Interviewer: The target is L-rhamnose mutarotase from Leifsonia poae. Its site mixes small helical residues, aromatic rings and acidic groups, so a binder must cover nonpolar surface while accommodating charge.

The target sequence is MLLPMSADAQTRRVAFQLRVKPDRLDEYLDRHTAVWPEFLAEMEAAGVRNYSIFSRGDGVLFGYYECDDPAASQAQLTATDVDARWQAEMEEFFDRSQAGVEGFTDLVEVFNLDAQLSRARAEGFTG

The starting minibinder, 63 residues long, is SDLLNVDFSNPEEVMRFFRALAAEMRAARNGGDPELERELIEIFKRFFEEGGSEYFPEFFRFL

Predicted complex (target, then binder):
């Protein structure tokens, strides 16, 4: 028996890679220990949830967040003054030796536990 | 504005276009013009969906 896809189908999971200058990594990380409350509130208002950034330790980092409509969330944040201010402050950290898309890359989702469990249960799995 | 004529093979043109669009979106929001803001949001969503992260890596991060 297939279940409706309403709740699970509305959540989008976004993952991406980014690169900062290795000799600026510690400062970049420090700037993220207490992100401006106004900016945090705007991200929440834009529907961004469960946003984490993970450091590999060498300047490569990975971001992950969830939202219902990534294009809409990005549009809403792009329209705010606080986002413009934050982006201007972060610009100096990024490693520009990796030009174009090679410095920042979306990642493809290959597995999600909850999605596969929901599908299996809709198809008769009883665990 | 004339956002439909972006040469996606030219990164400088794409960046200038995005920055101009972002500034117009902020001005519409700050000026309390919800019809213009909605129109600009629709243009942004087309741009985002058509260009994807392949051409606009800096546009797709919040932090």
């Amino acid at each position: 028996m297939l279940l409706p896809m309403s709740a699970d189908a509305q959540t989008r999971r976004v993952a991406f890679q980014l690169r900062v200058k290795p000799d600026r990594l510690d400062e970049y990380l420090d700037r993220h220990t207490a992100v401006w409350p106004e900016f945090l509130a705007e991200m929440e208002a834009a529907g961004v949830r469960n946003y984490s950034i993970f450091s590999r330790g060498d300047g490569v980092l990975f971001g992950y967040y969830e939202c219902d409509d990534p294009a809409a969330s990005q549009a809403q944040l792009t329209a705010t003054d606080v986002d413009a201010r934050w982006q201007a402050e972060m610009e100096e950290f990024f490693d520009r030796s990796q030009a174009g898309v090679e410095g920042f890359t979306d990642l493809v989702e290959v597995f999600n536990l909850d999605a596969q469990l929901s599908r299996a249960r809709a198809e008769g799995f009883t665990g | 504005s004339d956002l439909l004529n972006v040469d996606f093979s030219n990164p400088e043109e794409v960046m200038r276009f995005f920055r101009a669009l972002a500034a117009e979106m902020r001005a519409a929001r700050n000026g309390g013009d919800p019809e213009l803001e909605r129109e600009l949001i629709e243009i942004f969503k087309r741009f985002f969906e058509e260009g994807g992260s392949e051409y606009f890596p800096e546009f797709f991060r919040f932090l």

What are we going on?

Designer: All structures are computed, as is every verdict on whether binding rises, falls or holds; nothing is measured. Each mutation is made in the binder, on the best version so far, the working design.

Interviewer: E37, in helix 2, grazes target A79. What is predicted for E37L?

Designer: Improvement. Leucine also only grazes A79, while binder R29 gains contact with target T80. Nonpolar character may suit this edge, though direct contacts explain little. E37L enters the working design.

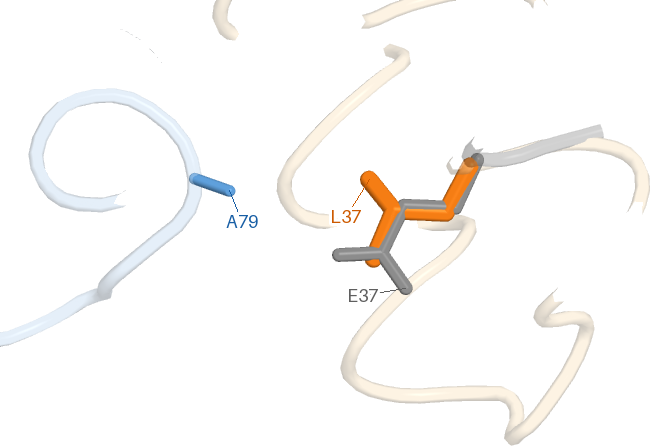
E37L beside target A79, with the old side chain gray, the new one orange and target residues blue. Throughout, dashed lines are the polar contacts of just the one model drawn; only those that persist from model to model count as bonds in the text.

Interviewer: F59, in helix 3, brushes target Q74 and R96. Is F59E predicted to bind better, worse or the same?

Designer: About the same. Glutamate pairs with target R96 but sits near target E91, so attraction and repulsion may cancel. F59 stays.

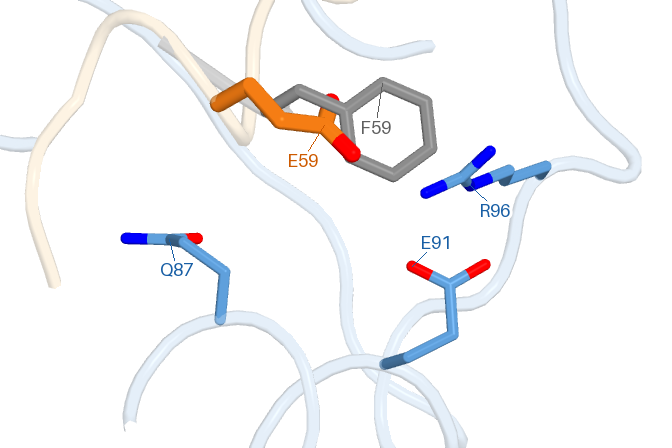
F59E with target Q87, E91 and R96.

Interviewer: F18, in helix 1, rests on target T78. Does predicted binding drop with F18Y?

Designer: No, it stays about level. Tyrosine rests on T78 too, and its hydroxyl apparently adds little. It isn't adopted here.

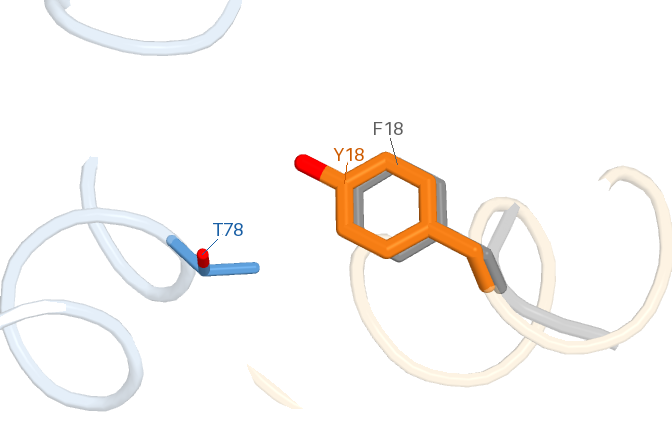
F18Y beside target T78.

Interviewer: R61, in helix 3, touches target F16, forms a salt bridge with D106 and makes a backbone hydrogen bond with Y51. How does R61E rate for predicted affinity?

Designer: Negative, most likely. Glutamate keeps the F16 and Y51 contacts and adds target F104, but the bridge goes. An acid near D106 is plausibly unwelcome, and R61 stays.

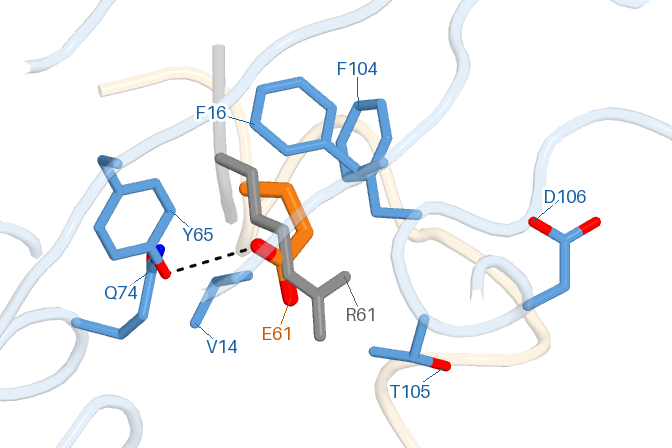
R61E with target F16, F104 and D106.

Interviewer: F60 lies against target Q74, with a backbone hydrogen bond to it. Your forecast for F60L?

Designer: Unchanged. Leucine loses the packing but keeps the bond, suggesting the ring contributes little. We keep F60.

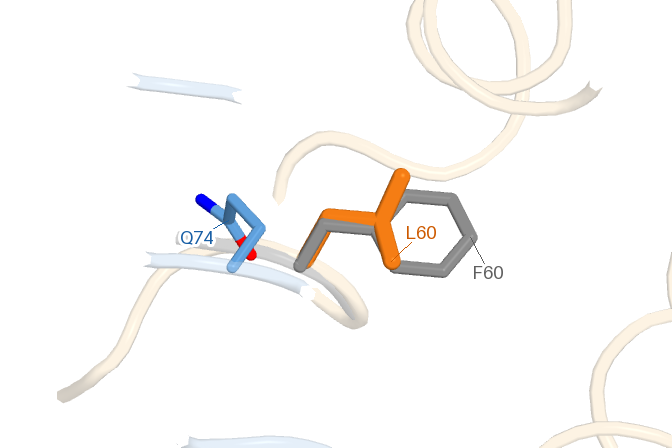
F60L beside target Q74.

Interviewer: F48, in helix 2, covers target A71 and Q74. How does F48V compare in modelled binding?

Designer: Much the same. Valine only skims Q74, so phenylalanine's packing seems dispensable, but there is no gain to carry forward.

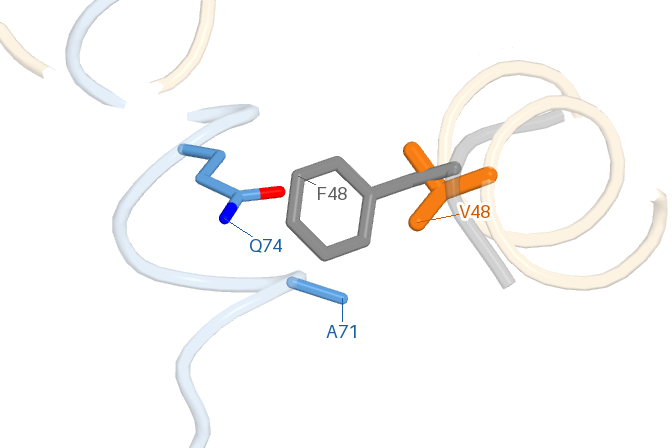
F48V with target A71 and Q74.

Interviewer: R26, in helix 1, lies across target A79, T80 and A84. Is binding expected to fall with R26M?

Designer: Yes, sharply. Methionine keeps A79 and T80 but misses A84. Arginine's reach, and perhaps its charge near target D81, seems important. R26 stays.

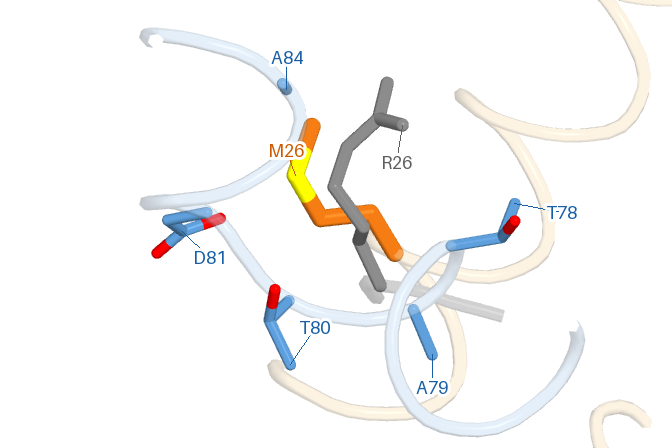
R26M with target A79, T80, D81 and A84.

Interviewer: N30, also in helix 1, hydrogen-bonds to target D81. Is N30A positive, negative or null for predicted affinity?

Designer: Negative, most likely. Alanine makes no lasting contact and has no side-chain donor for the carboxylate, which probably explains the loss. We keep N30.

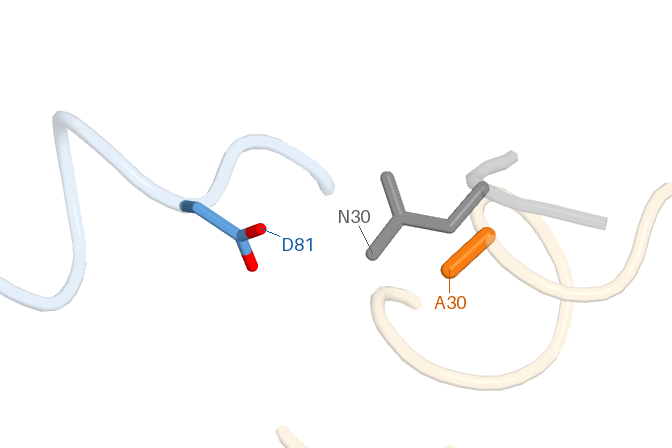
N30A beside target D81.

Interviewer: Back to R61, with its contacts to target F16, Y51 and D106. A verdict on the prediction for R61N?

Designer: Unchanged. Asparagine retains only the F16 packing. So the salt bridge looks optional, and glutamate's problem was probably its negative charge. R61 remains.

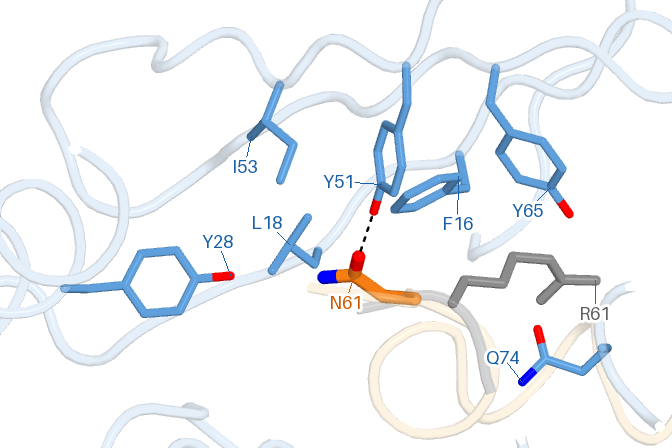
R61N with target F16, Y51 and Y65.

Interviewer: L37 sits at the fringe of target A79. Is L37H computed to be better, worse or the same?

Designer: Worse. Histidine grazes A79 just as leucine does, so contacts don't explain it. Still, leucine beats both polar residues here, and it stays.

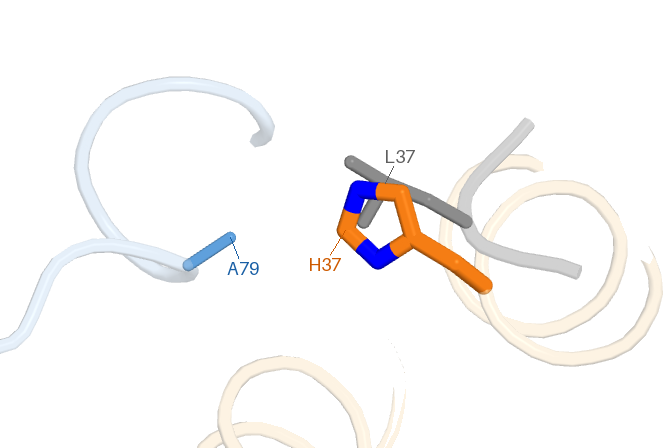
L37H beside target A79.

Interviewer: K45, in helix 2, forms a salt bridge with target D69 and leans on A71. Does K45W lower predicted binding?

Designer: Yes. Tryptophan loses the bridge and merely brushes target A71, A72 and A75, while binder I41 and F48 each lose packing. The bulky ring may unsettle this helix's fit. K45 stays.

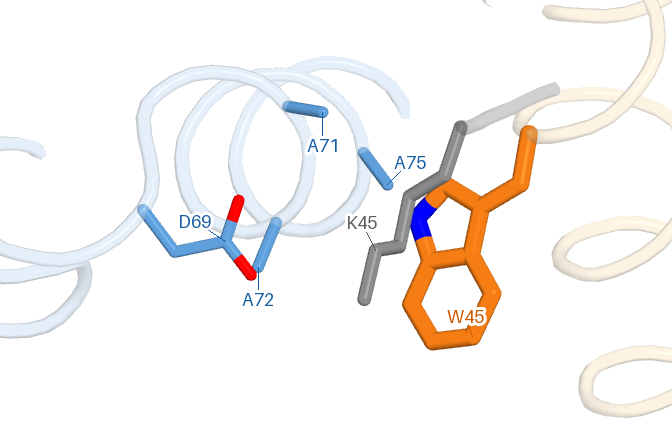
K45W with target D69, A71, A72 and A75.

Interviewer: I41, in the same helix, sits on target A75. How would you rate I41V for expected affinity?

Designer: Null, most likely. Valine still reaches A75, so the extra carbon seems unnecessary. The working design is unaltered.

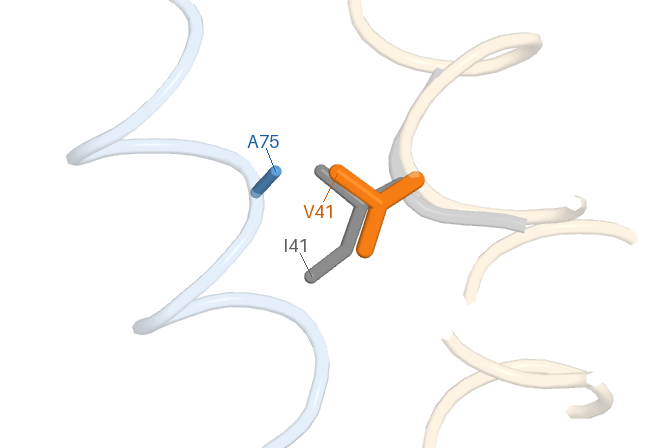
I41V beside target A75.

Interviewer: The next mutant is R19Y+N30H+K45L+L63M. R19 grazes target E91, N30 bonds to D81, and K45 pairs with D69. Terminal L63 nestles among target H32, F39, M43, Y51 and I53, with backbone bonds to Y28, H32 and W86. The prediction, briefly?

Designer: A steep decline. Y19 has no steady contact, H30 only grazes D81, and L45 keeps target A71 without the bridge. M63 fills the same pocket but retains only the backbone bond to W86. Lost polar contacts may add up, though no single mutation can be blamed. None is kept.

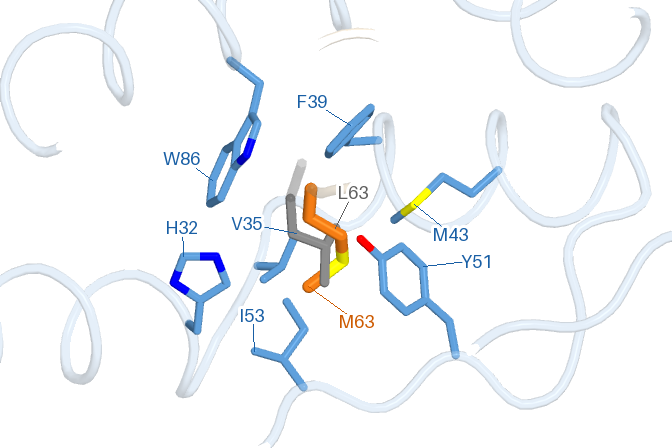
L63M with target H32, F39, M43, Y51, I53 and W86.

Interviewer: Now F18Y+I41K+F62A+L63R. F18 rests on target T78, I41 on A75, F62 makes a backbone bond with Q87, and L63 occupies that pocket. Better, worse or the same in the model?

Designer: Better. Y18 adds a hydrogen bond to target Q87, K41 still covers A75, and A62 grazes F94. R63 packs against target F39 and Y51, hydrogen-bonds to Q74 and forms a salt bridge with D83. The pocket's polar groups may suit arginine, but the credit belongs to the set, and all four are carried forward. Binder K45 loses its bridge to target D69, so that pairing seems inessential.

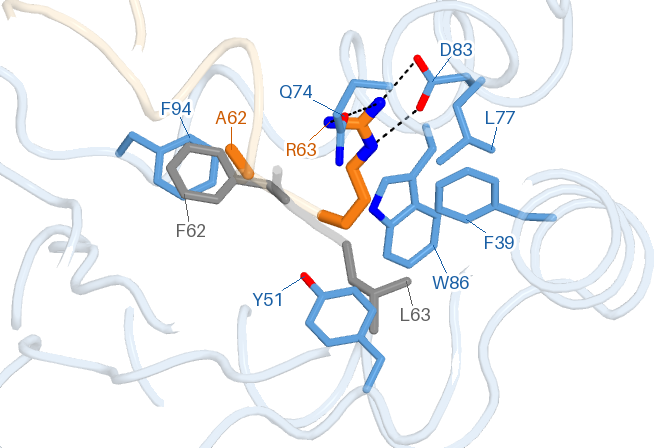
L63R and F62A with target F39, Y51, Q74, D83, W86 and F94.

Interviewer: R26 still spans target A79, T80 and A84. Does predicted binding go down with R26L?

Designer: Yes, a long way. Leucine touches target T80 and D81 but loses A79 and A84, and binder N30 loses its bond to D81. As with methionine, a shorter, uncharged side chain seems a poor substitute. R26 stays.

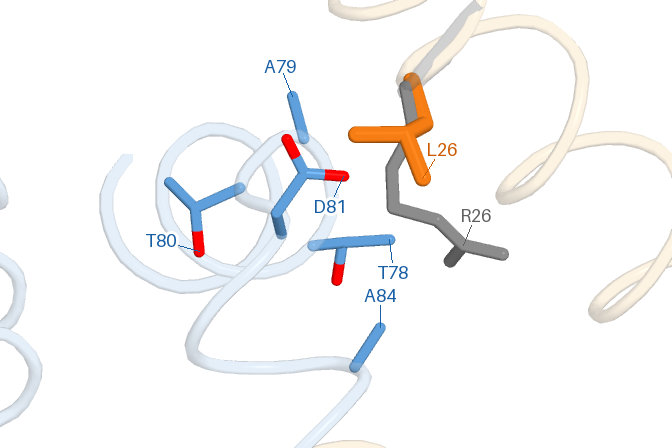
R26L with target A79, T80, D81 and A84.

Interviewer: A62, in the tail, lightly touches target F94. Your rating of A62L for modelled affinity?

Designer: Negative, most likely. Leucine only brushes target W86, and binder Y18 and R19 lose polar links to target Q87 and E91. With R63 next door, extra bulk may shift the fit. We keep A62.

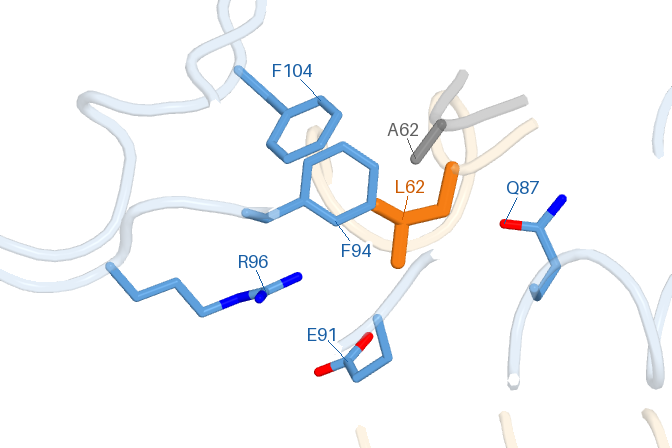
A62L with target Q87, E91, F94 and F104.

Interviewer: F48 now lies over target P70, A71 and Q74. The predicted effect of F48Y?

Designer: Improvement. Tyrosine covers the same residues, so its own contacts don't explain the gain. Binder R61 gains a hydrogen bond to target Y65 and binder A62 meets target F104, while Y18 and R19 lose contacts, suggesting a resettled interface. F48Y joins the working design.

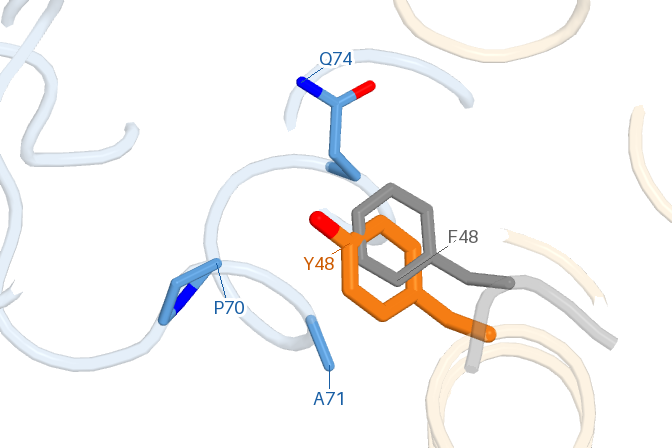
F48Y with target P70, A71 and Q74.

Interviewer: F59 now skims target Q87. In this setting, is F59E predicted to be better, worse or the same?

Designer: Worse. Glutamate again pairs with target R96, but binder P57 comes off target F104 and T105, and R61 loses its bond to target Y65. The bridge may come at the expense of its neighbours, so a once-neutral mutation now costs something. F59 stays.

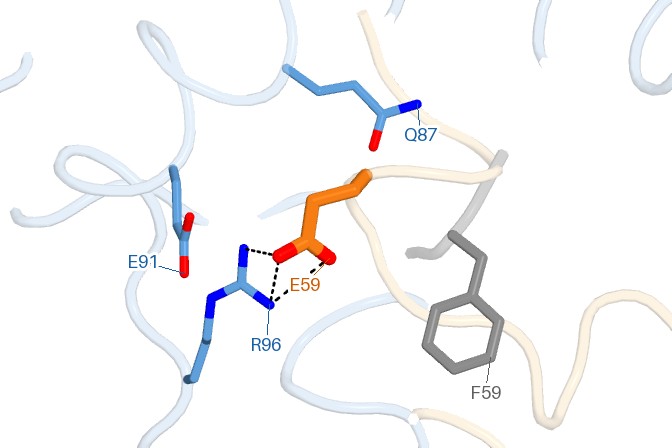
F59E with target Q87, E91 and R96, the old binder overlaid on the new pose.

Interviewer: R61 touches target F16, bonds to Y65 and pairs with D106. Does R61Y reduce expected binding?

Designer: No, it holds about level. Tyrosine packs against target V14, F16 and D106 and hydrogen-bonds to D106, plausibly making up for arginine's contacts. R61 is retained.

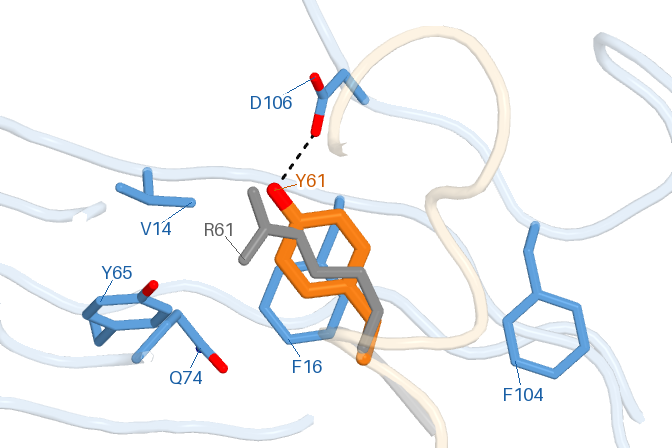
R61Y with target V14, F16, Y65 and D106.

Interviewer: Which design comes out best overall?

Designer: The one carrying F18Y+E37L+I41K+F48Y+F62A+L63R. It is predicted to bind far better than the start, with a confidently modelled interface.

Its sequence is SDLLNVDFSNPEEVMRFYRALAAEMRAARNGGDPELLRELKEIFKRFYEEGGSEYFPEFFRAR

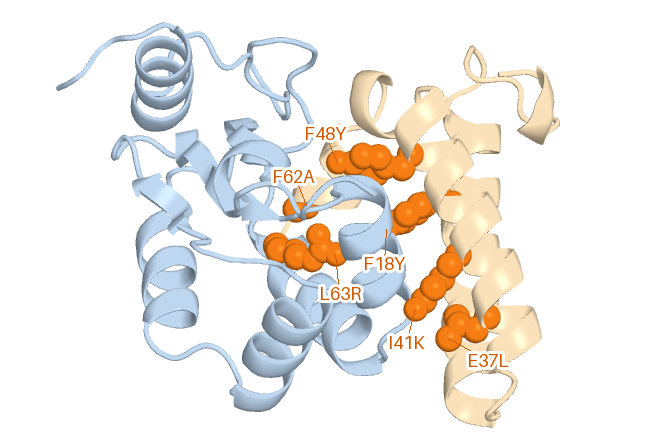
The final complex, with the target pale blue, the binder pale orange and side chains that differ from the start as orange spheres.

Interviewer: So what does this target want from a binder?

Designer: The predictions favor arginine at binder position 26, stretched over target A79, T80 and A84, and asparagine at 30, hydrogen-bonding to target D81. In helix 2 they favor leucine at 37 and tyrosine at 48, the latter over target P70, A71 and Q74. In the tail they favor a small residue at 62 beside arginine at 63, which reaches target Q74 and D83, although that pair arrived with other mutations.

Binder positions 41 and 60 look tolerant, and 61 accepts arginine, asparagine or tyrosine. The predictions argue against methionine or leucine at 26, alanine at 30, polar residues at 37, tryptophan at 45, leucine at 62 beside R63, and glutamate at 61 or, in the final setting, at 59.